The target is a cyanobacterial protein containing a DUF4926 domain, and the sequence used here may represent just one domain of it.

Target sequence: MDIGDLVRLRQPFSPEPNSERTYSYGIIAGIVWSEDASPPSSPAEIVLYLYDLDTQQIYVDSAGLQAIYAFRPDELELL

The binding site is a largely hydrophobic surface of strands and loops, and the binder is a nanobody.

Starting nanobody: EVQLVESGGGLVQPGGSLRLSCAASGFSVGGPYLIGWVRRAPGKGEELVAYLFVKFGLTDYADSVKGRFTISADISKNTAYLQMNSLRVEDTAVYYCAKLDLTRGGLDLHWGQGTLVTVSS

Backbone model:
Amino acid sequence: MDIGDLVRLRQPFSPEPNSERTYSYGIIAGIVWSEDASPPSSPAEIVLYLYDLDTQQIYVDSAGLQAIYAFRPDELELL
Amino acid sequence: EVQLVESGGGLVQPGGSLRLSCAASGFSVGGPYLIGWVRRAPGKGEELVAYLFVKFGLTDYADSVKGRFTISADISKNTAYLQMNSLRVEDTAVYYCAKLDLTRGGLDLHWGQGTLVTVSS
Repeated sequence: MDIGDLVRLRQPFSPEPNSERTYSYGIIAGIVWSEDASPPSSPAEIVLYLYDLDTQQIYVDSAGLQAIYAFRPDELELL
Repeated sequence: EVQLVESGGGLVQPGGSLRLSCAASGFSVGGPYLIGWVRRAPGKGEELVAYLFVKFGLTDYADSVKGRFTISADISKNTAYLQMNSLRVEDTAVYYCAKLDLTRGGLDLHWGQGTLVTVSS
């Protein structure tokens, strides 16, 4: 699991609450590890861009921002 | 306790520049947190104009300000900045510094008091 990897969201995610559009994939933009308690074990959160596999496009909001979102590792499926 | 204190707003003519500051306490701007600048113009809703994720080197800007505004941070001062150039009348707003929590959709926001920017002839 590395920055730039494609992952699948176990539940489709809607970045816009008033839209029917959902995303089932993300590209890893950052990995937040658990506190440095010994031993460090697993990521606490994975920061994603949302990704549309069919169009090969990262989600861009209505203002033109590539919005990013955090998910727990158990919400994601590695490919 | 998270606190954010904005400063640097004022009255400026179109084409002018301002630098806003956001002094943070209760967290590190270099930590795993998203810092953003949000503005609210009269009669309009809130608009996120820029964000910075220092830990991962991620930044982005709204199309309305791209190429004119630059977000930055000084970790040693625990302060974020918004450099605003080529200001336009439509940039008139109260500007808020925000700590954006991305957990479960990134909806847990902390705000400062805001600083007024007025762009007028």

Residues are numbered sequentially along each chain, not by an antibody scheme. At the start, the nanobody's CDR2 sets Tyr51 against target Leu65 and Ile68, Phe53 against target Val47, and Phe56 across target Gly30, Ile31 and Val32. From CDR3, Leu102 meets target Ile68 and Ala70. The structures are computed, so every effect on binding is a prediction rather than a measurement. Each mutant is built on and compared with the reference, the best design so far.

## Positions 56, 58 and 103

What does Phe56Thr + Leu58Tyr + Thr103His do to the starting nanobody? It is expected to hurt badly, and no reliable pose emerges. Leu58 and Thr103 only graze the target, whereas Phe56 covers a stretch of strand. The lost ring is a natural suspect, though this combination cannot isolate it.

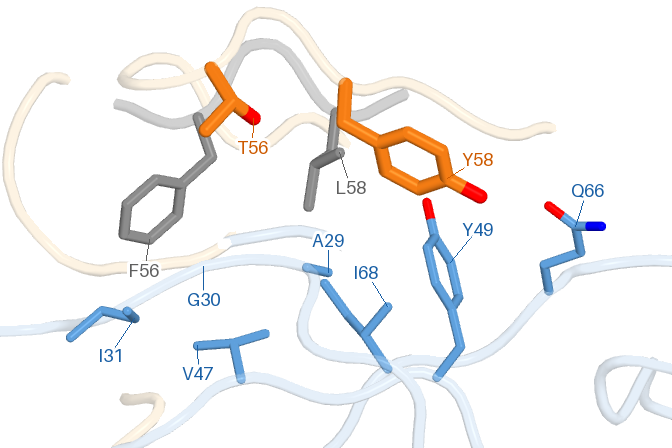
Phe56Thr + Leu58Tyr overlaid on the reference pose, with old side chains gray, new ones orange, and target residues, including Ala29, Gly30 and Tyr49, blue. Each close-up shows one of several predicted models, with close polar atoms joined by dashes; the description keeps to bonds found in a majority of the models.

## Positions 32, 53 and 102

How does Pro32Ile + Phe53Tyr + Leu102Met fare? The modelled interaction gets weaker. Ile32 still meets target Val32, Tyr53 adds target Ile68, and Met102 adds target Val47 and Tyr69. However, position 102 loses its backbone hydrogen bond to target Ala70, which may outweigh the extra packing.

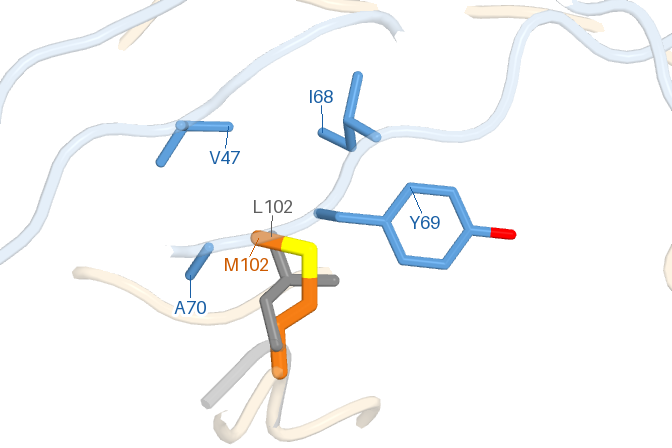
Leu102Met with target Val47, Ile68, Tyr69 and Ala70.

## Position 56

What about Phe56Thr alone? The modelled interaction becomes far weaker, with no dependable placement on the target. Small, polar threonine probably cannot replace a flat ring lying over target Gly30, where the absence of a side chain leaves the strand accessible.

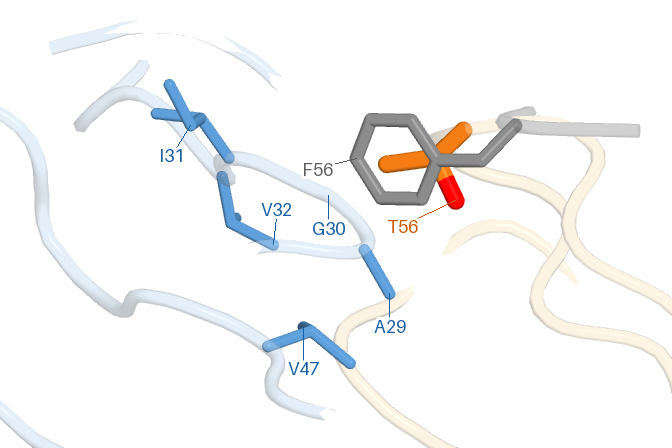
Phe56Thr with target Gly30, Ile31 and Val32.

## Tryptophan at 104

Does Arg104Trp suit CDR3? It is expected to hurt greatly. Arg104 sits near target Arg72, so removing one of two like charges looks sensible, yet the mutant has no convincing pose. The reference's contacts do not explain this.

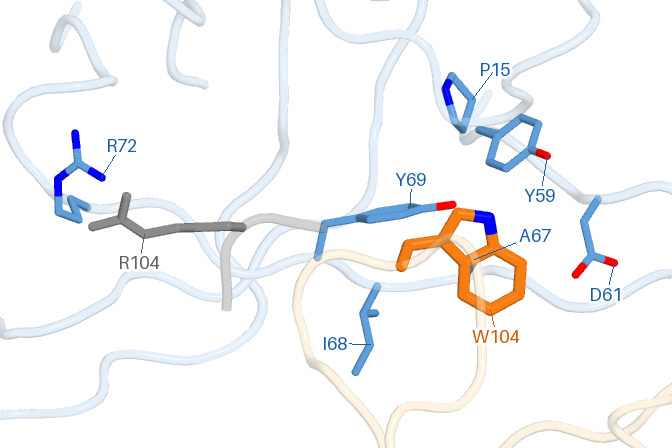
Arg104Trp overlaid on the reference pose, near target Pro15, Tyr69 and Arg72.

## Position 58

Does Leu58Ile make a difference in CDR2? The modelled interaction stays about the same, and the mutation is not kept. Leucine brushes target Ala29, Tyr49 and Ile68. Isoleucine settles against Ala29 while nanobody Phe53 reaches target Ile68, with no evident benefit.

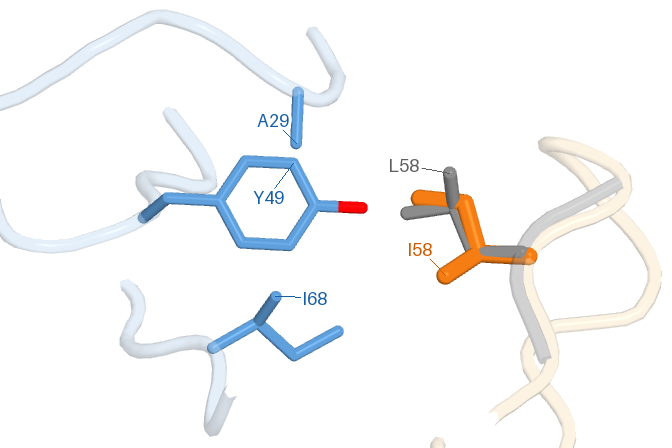
Leu58Ile with target Ala29, Tyr49 and Ile68.

## Positions 51, 53 and 104

What follows from Tyr51Phe + Phe53Leu + Arg104Tyr? The modelled interaction gets much weaker, and the pose becomes uncertain. Phe51 lacks the hydroxyl for Tyr51's hydrogen bond to the backbone of target Gln66. The ring against target Val47 and the charge at nanobody position 104 also disappear, so the blame cannot be divided.

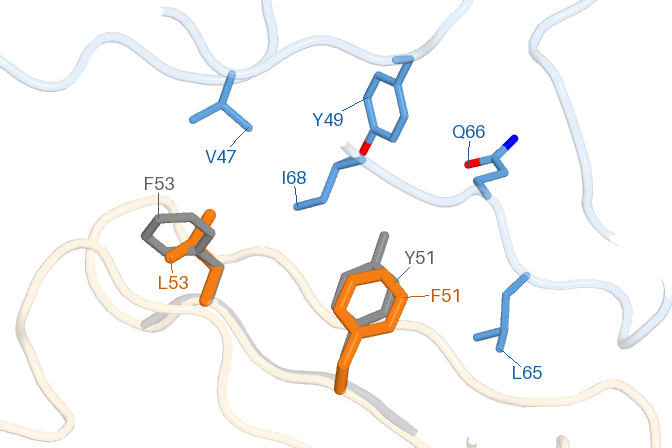
Tyr51Phe + Phe53Leu overlaid on the reference pose, near target Val47, Leu65, Gln66 and Ile68.

## Tyrosine at 104

And Arg104Tyr by itself? This is expected to hurt severely, again leaving no reliable pose. With both tryptophan and tyrosine faring poorly, arginine's charge or flexibility may matter more than any repulsion from target Arg72.

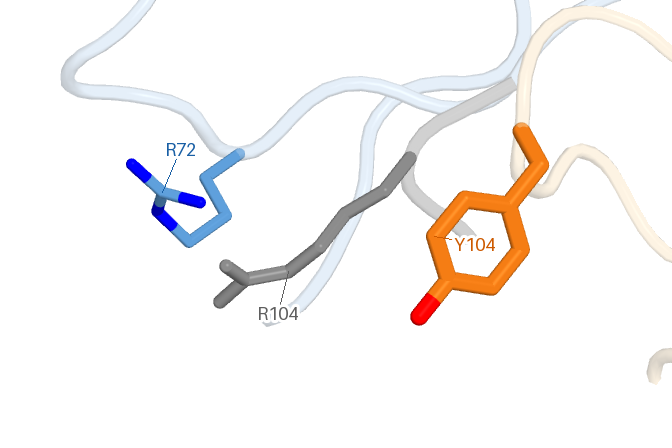
Arg104Tyr overlaid on the reference pose, near target Arg72.

## Positions 51, 56 and 102

How does the interface take Tyr51Met + Phe56Trp + Leu102Tyr? The modelled interaction is far weaker, with no trustworthy arrangement. Methionine cannot reproduce tyrosine's hydrogen bond to target Gln66, and the larger rings might crowd the target around Gly30 and Ala70.

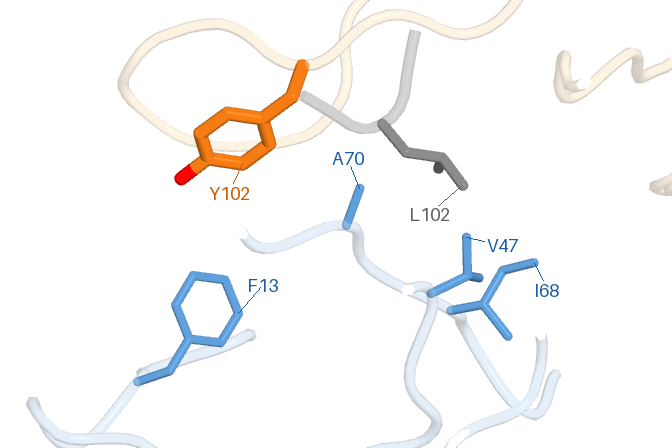
Leu102Tyr overlaid on the reference pose, near target Phe13, Val47, Ile68 and Ala70.

## Position 34

What does Leu34Met do in CDR1? It is expected to help, and this mutant becomes the reference. Leucine hardly reaches target Ile68, whereas methionine rests against it, as nanobody Phe53 now does too. The longer, flexible side chain plausibly closes a hydrophobic gap.

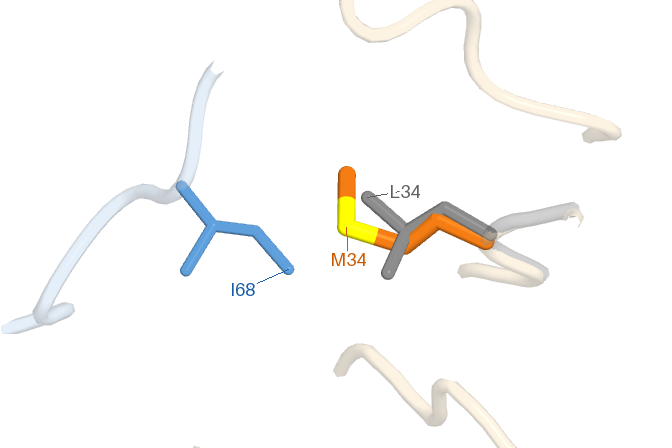
Leu34Met with target Ile68.

## Positions 32, 102 and 105

With Met34 in place, what comes of Pro32Gly + Leu102Val + Gly105His? The modelled interaction weakens sharply and lacks a credible pose. The mutations replace a rigid proline against target Val32, shorten a side chain against target Ile68, and add bulk near target Phe13. Altered loop shapes are one possible cause.

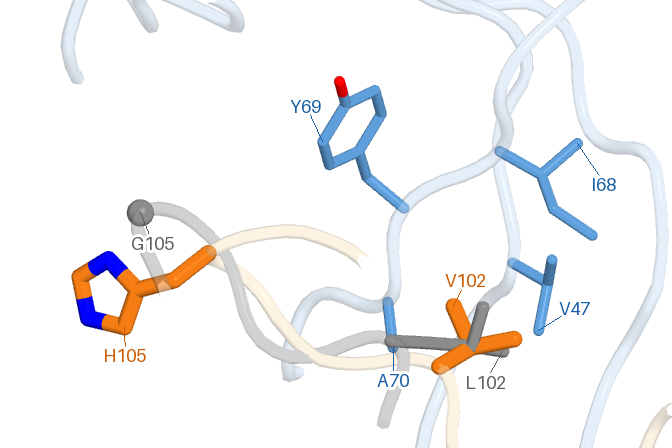
Leu102Val + Gly105His with target Val47, Ile68, Tyr69 and Ala70.

## Positions 34, 56 and 102

What happens with three valines, Met34Val + Phe56Val + Leu102Val? The modelled interaction gets stronger, and all three carry forward into the new reference.

Packing does not explain the gain. Val34 only skims target Ile68, Val56 retains just target Gly30, and Val102 gives up target Val47 and Tyr69 while keeping Ile68 and the backbone bond to Ala70. Elsewhere, nanobody Leu58 gains target Ala29 and Pro32 leaves target Val32. Nanobody Arg104 moves away from target Arg72 but also loses a salt bridge to target Glu75. No single mutation can take the credit.

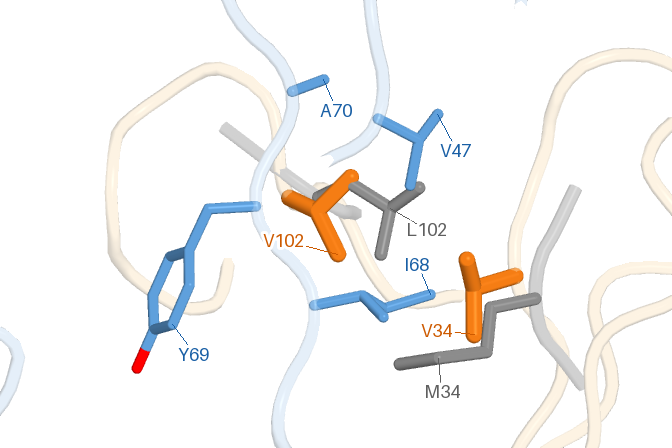
Leu102Val + Met34Val with target Val47, Ile68, Tyr69 and Ala70.

## Positions 51, 56 and 58

Where does Tyr51Val + Val56Ile + Leu58Val lead? It is expected to hurt heavily, with no clear pose remaining. Tyr51 and Leu58 both touch target Ile68 in the reference. Shortening them probably strips away that cover along with the tyrosine's hydrogen bond.

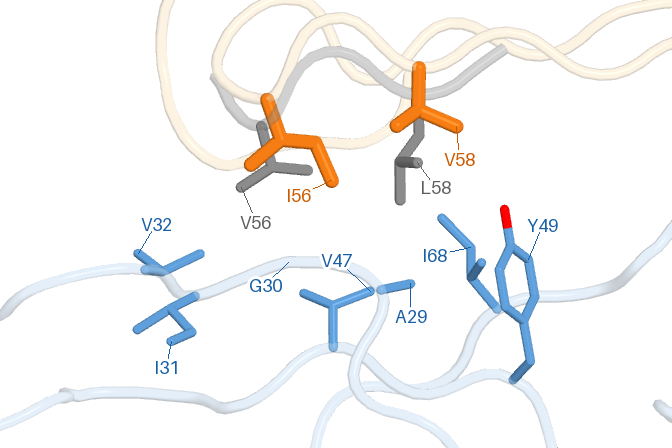
Leu58Val + Val56Ile overlaid on the reference pose, near target Ala29, Gly30 and Ile68.

## Position 53

Does Phe53Leu change the picture? The modelled interaction gets weaker, even though leucine touches target Val47 and Ile68 where phenylalanine touches only Ile68. The ring's shape may fit better, but the contacts alone offer no explanation.

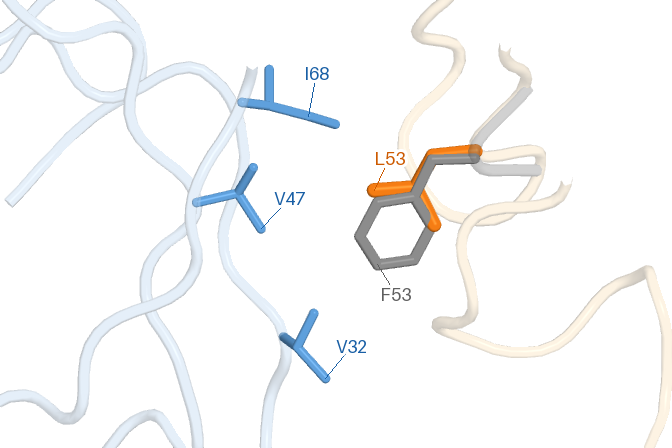
Phe53Leu with target Val32, Val47 and Ile68.

## Threonine at 51

What is the effect of Tyr51Thr? It is expected to hurt badly, and the nanobody can no longer be placed reliably. Threonine keeps a hydroxyl but is probably too short to reach the backbone of target Gln66 or to span Leu65 and Ile68.

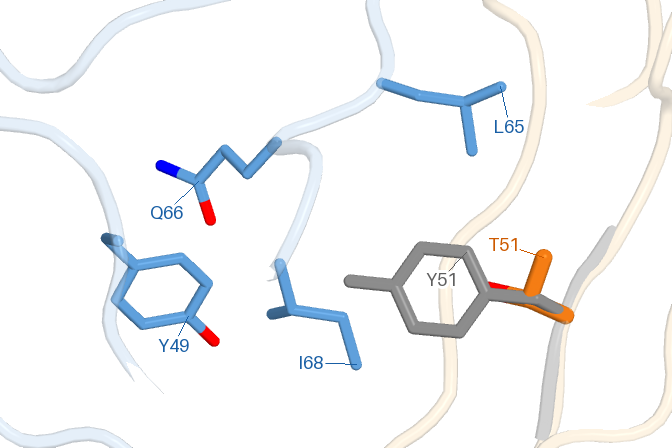
Tyr51Thr overlaid on the reference pose, near target Leu65, Gln66 and Ile68.

## Positions 51, 58 and 102

How about Tyr51Gly + Leu58Ile + Val102Thr? A far weaker modelled interaction results, without a dependable pose. Glycine removes the side chain that holds the target loop, while threonine puts a polar group where valine meets hydrophobic target Ile68 and Ala70. Either could contribute.

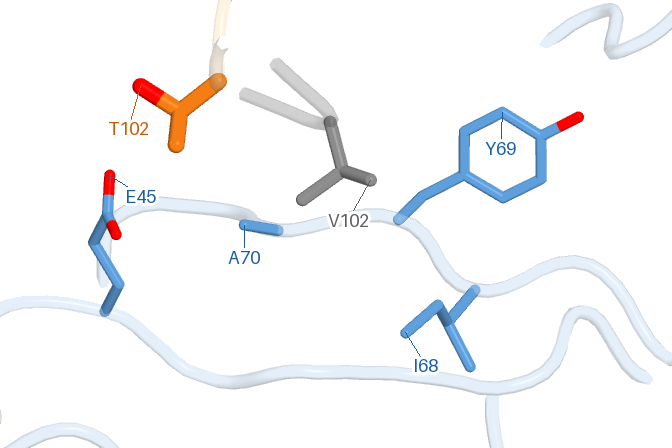
Val102Thr overlaid on the reference pose, near target Glu45, Ile68 and Ala70.

## Tryptophan at 51

Does the larger ring of Tyr51Trp suit the site? The modelled interaction gets much weaker. Tryptophan keeps target Ile68 but loses Leu65 and the hydrogen bond to Gln66, and nanobody Val102 stops packing against target Ala70. Aromatic bulk alone appears insufficient.

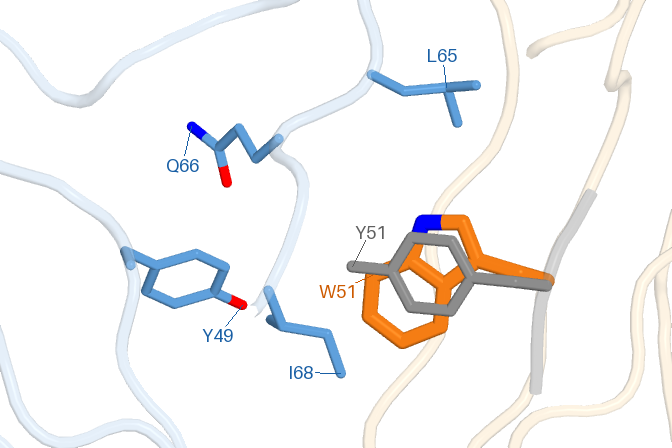
Tyr51Trp with target Tyr49, Leu65, Gln66 and Ile68.

## Positions 55, 56 and 100

What does Lys55Leu + Val56Phe + Leu100Gly bring? It is expected to help, and the mutant becomes the reference. Phe56 again spans target Gly30, Ile31 and Val32, where valine meets only Gly30. Positions 55 and 100 make no lasting target contact before or after.

In CDR3, Val102 gains target Tyr69, Thr103 forms a backbone hydrogen bond with target Ala70, and Arg104 reaches target Phe13. In CDR2, Leu58 leaves target Ile68. Gly100 may let CDR3 settle differently, but the three mutations' effects cannot be separated.

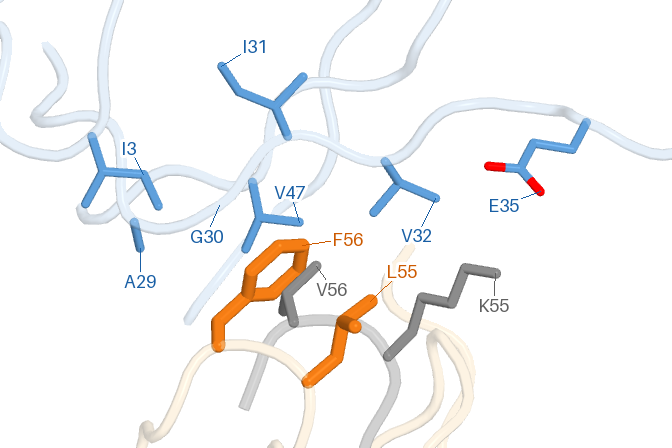
Val56Phe + Lys55Leu with target Ile3, Gly30, Ile31 and Val32.

## What the target wants

That mutant is the best design overall, with a modelled interaction far stronger than the start's, although confidence in its predicted interface is only moderate. Its net changes are Leu34Val + Lys55Leu + Leu100Gly + Leu102Val.

Final nanobody: EVQLVESGGGLVQPGGSLRLSCAASGFSVGGPYVIGWVRRAPGKGEELVAYLFVLFGLTDYADSVKGRFTISADISKNTAYLQMNSLRVEDTAVYYCAKGDVTRGGLDLHWGQGTLVTVSS

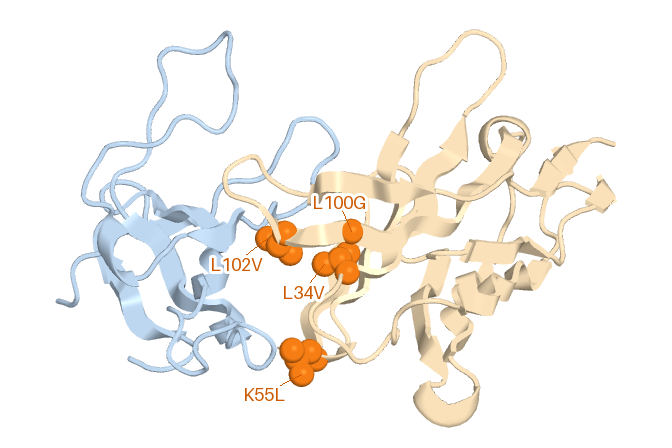
The final complex, with the target pale blue, the nanobody pale orange, and side chains that differ from the start as orange spheres.

The predictions favor a binder that covers the target's hydrophobic side chains while hydrogen bonding to its backbone. Tyr51 does both on the target loop containing Leu65, Gln66 and Ile68, and every mutant replacing it fares far worse. Nanobody Leu48, Asp60, Asp63 and Leu107 also engage that loop. Beside target Ile68, phenylalanine is preferred to leucine at nanobody position 53.

Along the target strand from Ala29 to Val32, the predictions favor hydrophobic partners: leucine or isoleucine at 58, and phenylalanine at 56, where valine also serves in one combination. In CDR3, they favor a compact hydrophobic residue at 102, a backbone hydrogen bond to target Ala70, and arginine at 104, which in the best design lies against target Phe13 and Phe71 and forms a salt bridge with Glu75.

They argue against replacing Tyr51, placing threonine at 56, or trading Arg104 for tryptophan or tyrosine. They also warn against judging by contacts alone, since a side chain can touch more of this target while the modelled interaction gets weaker.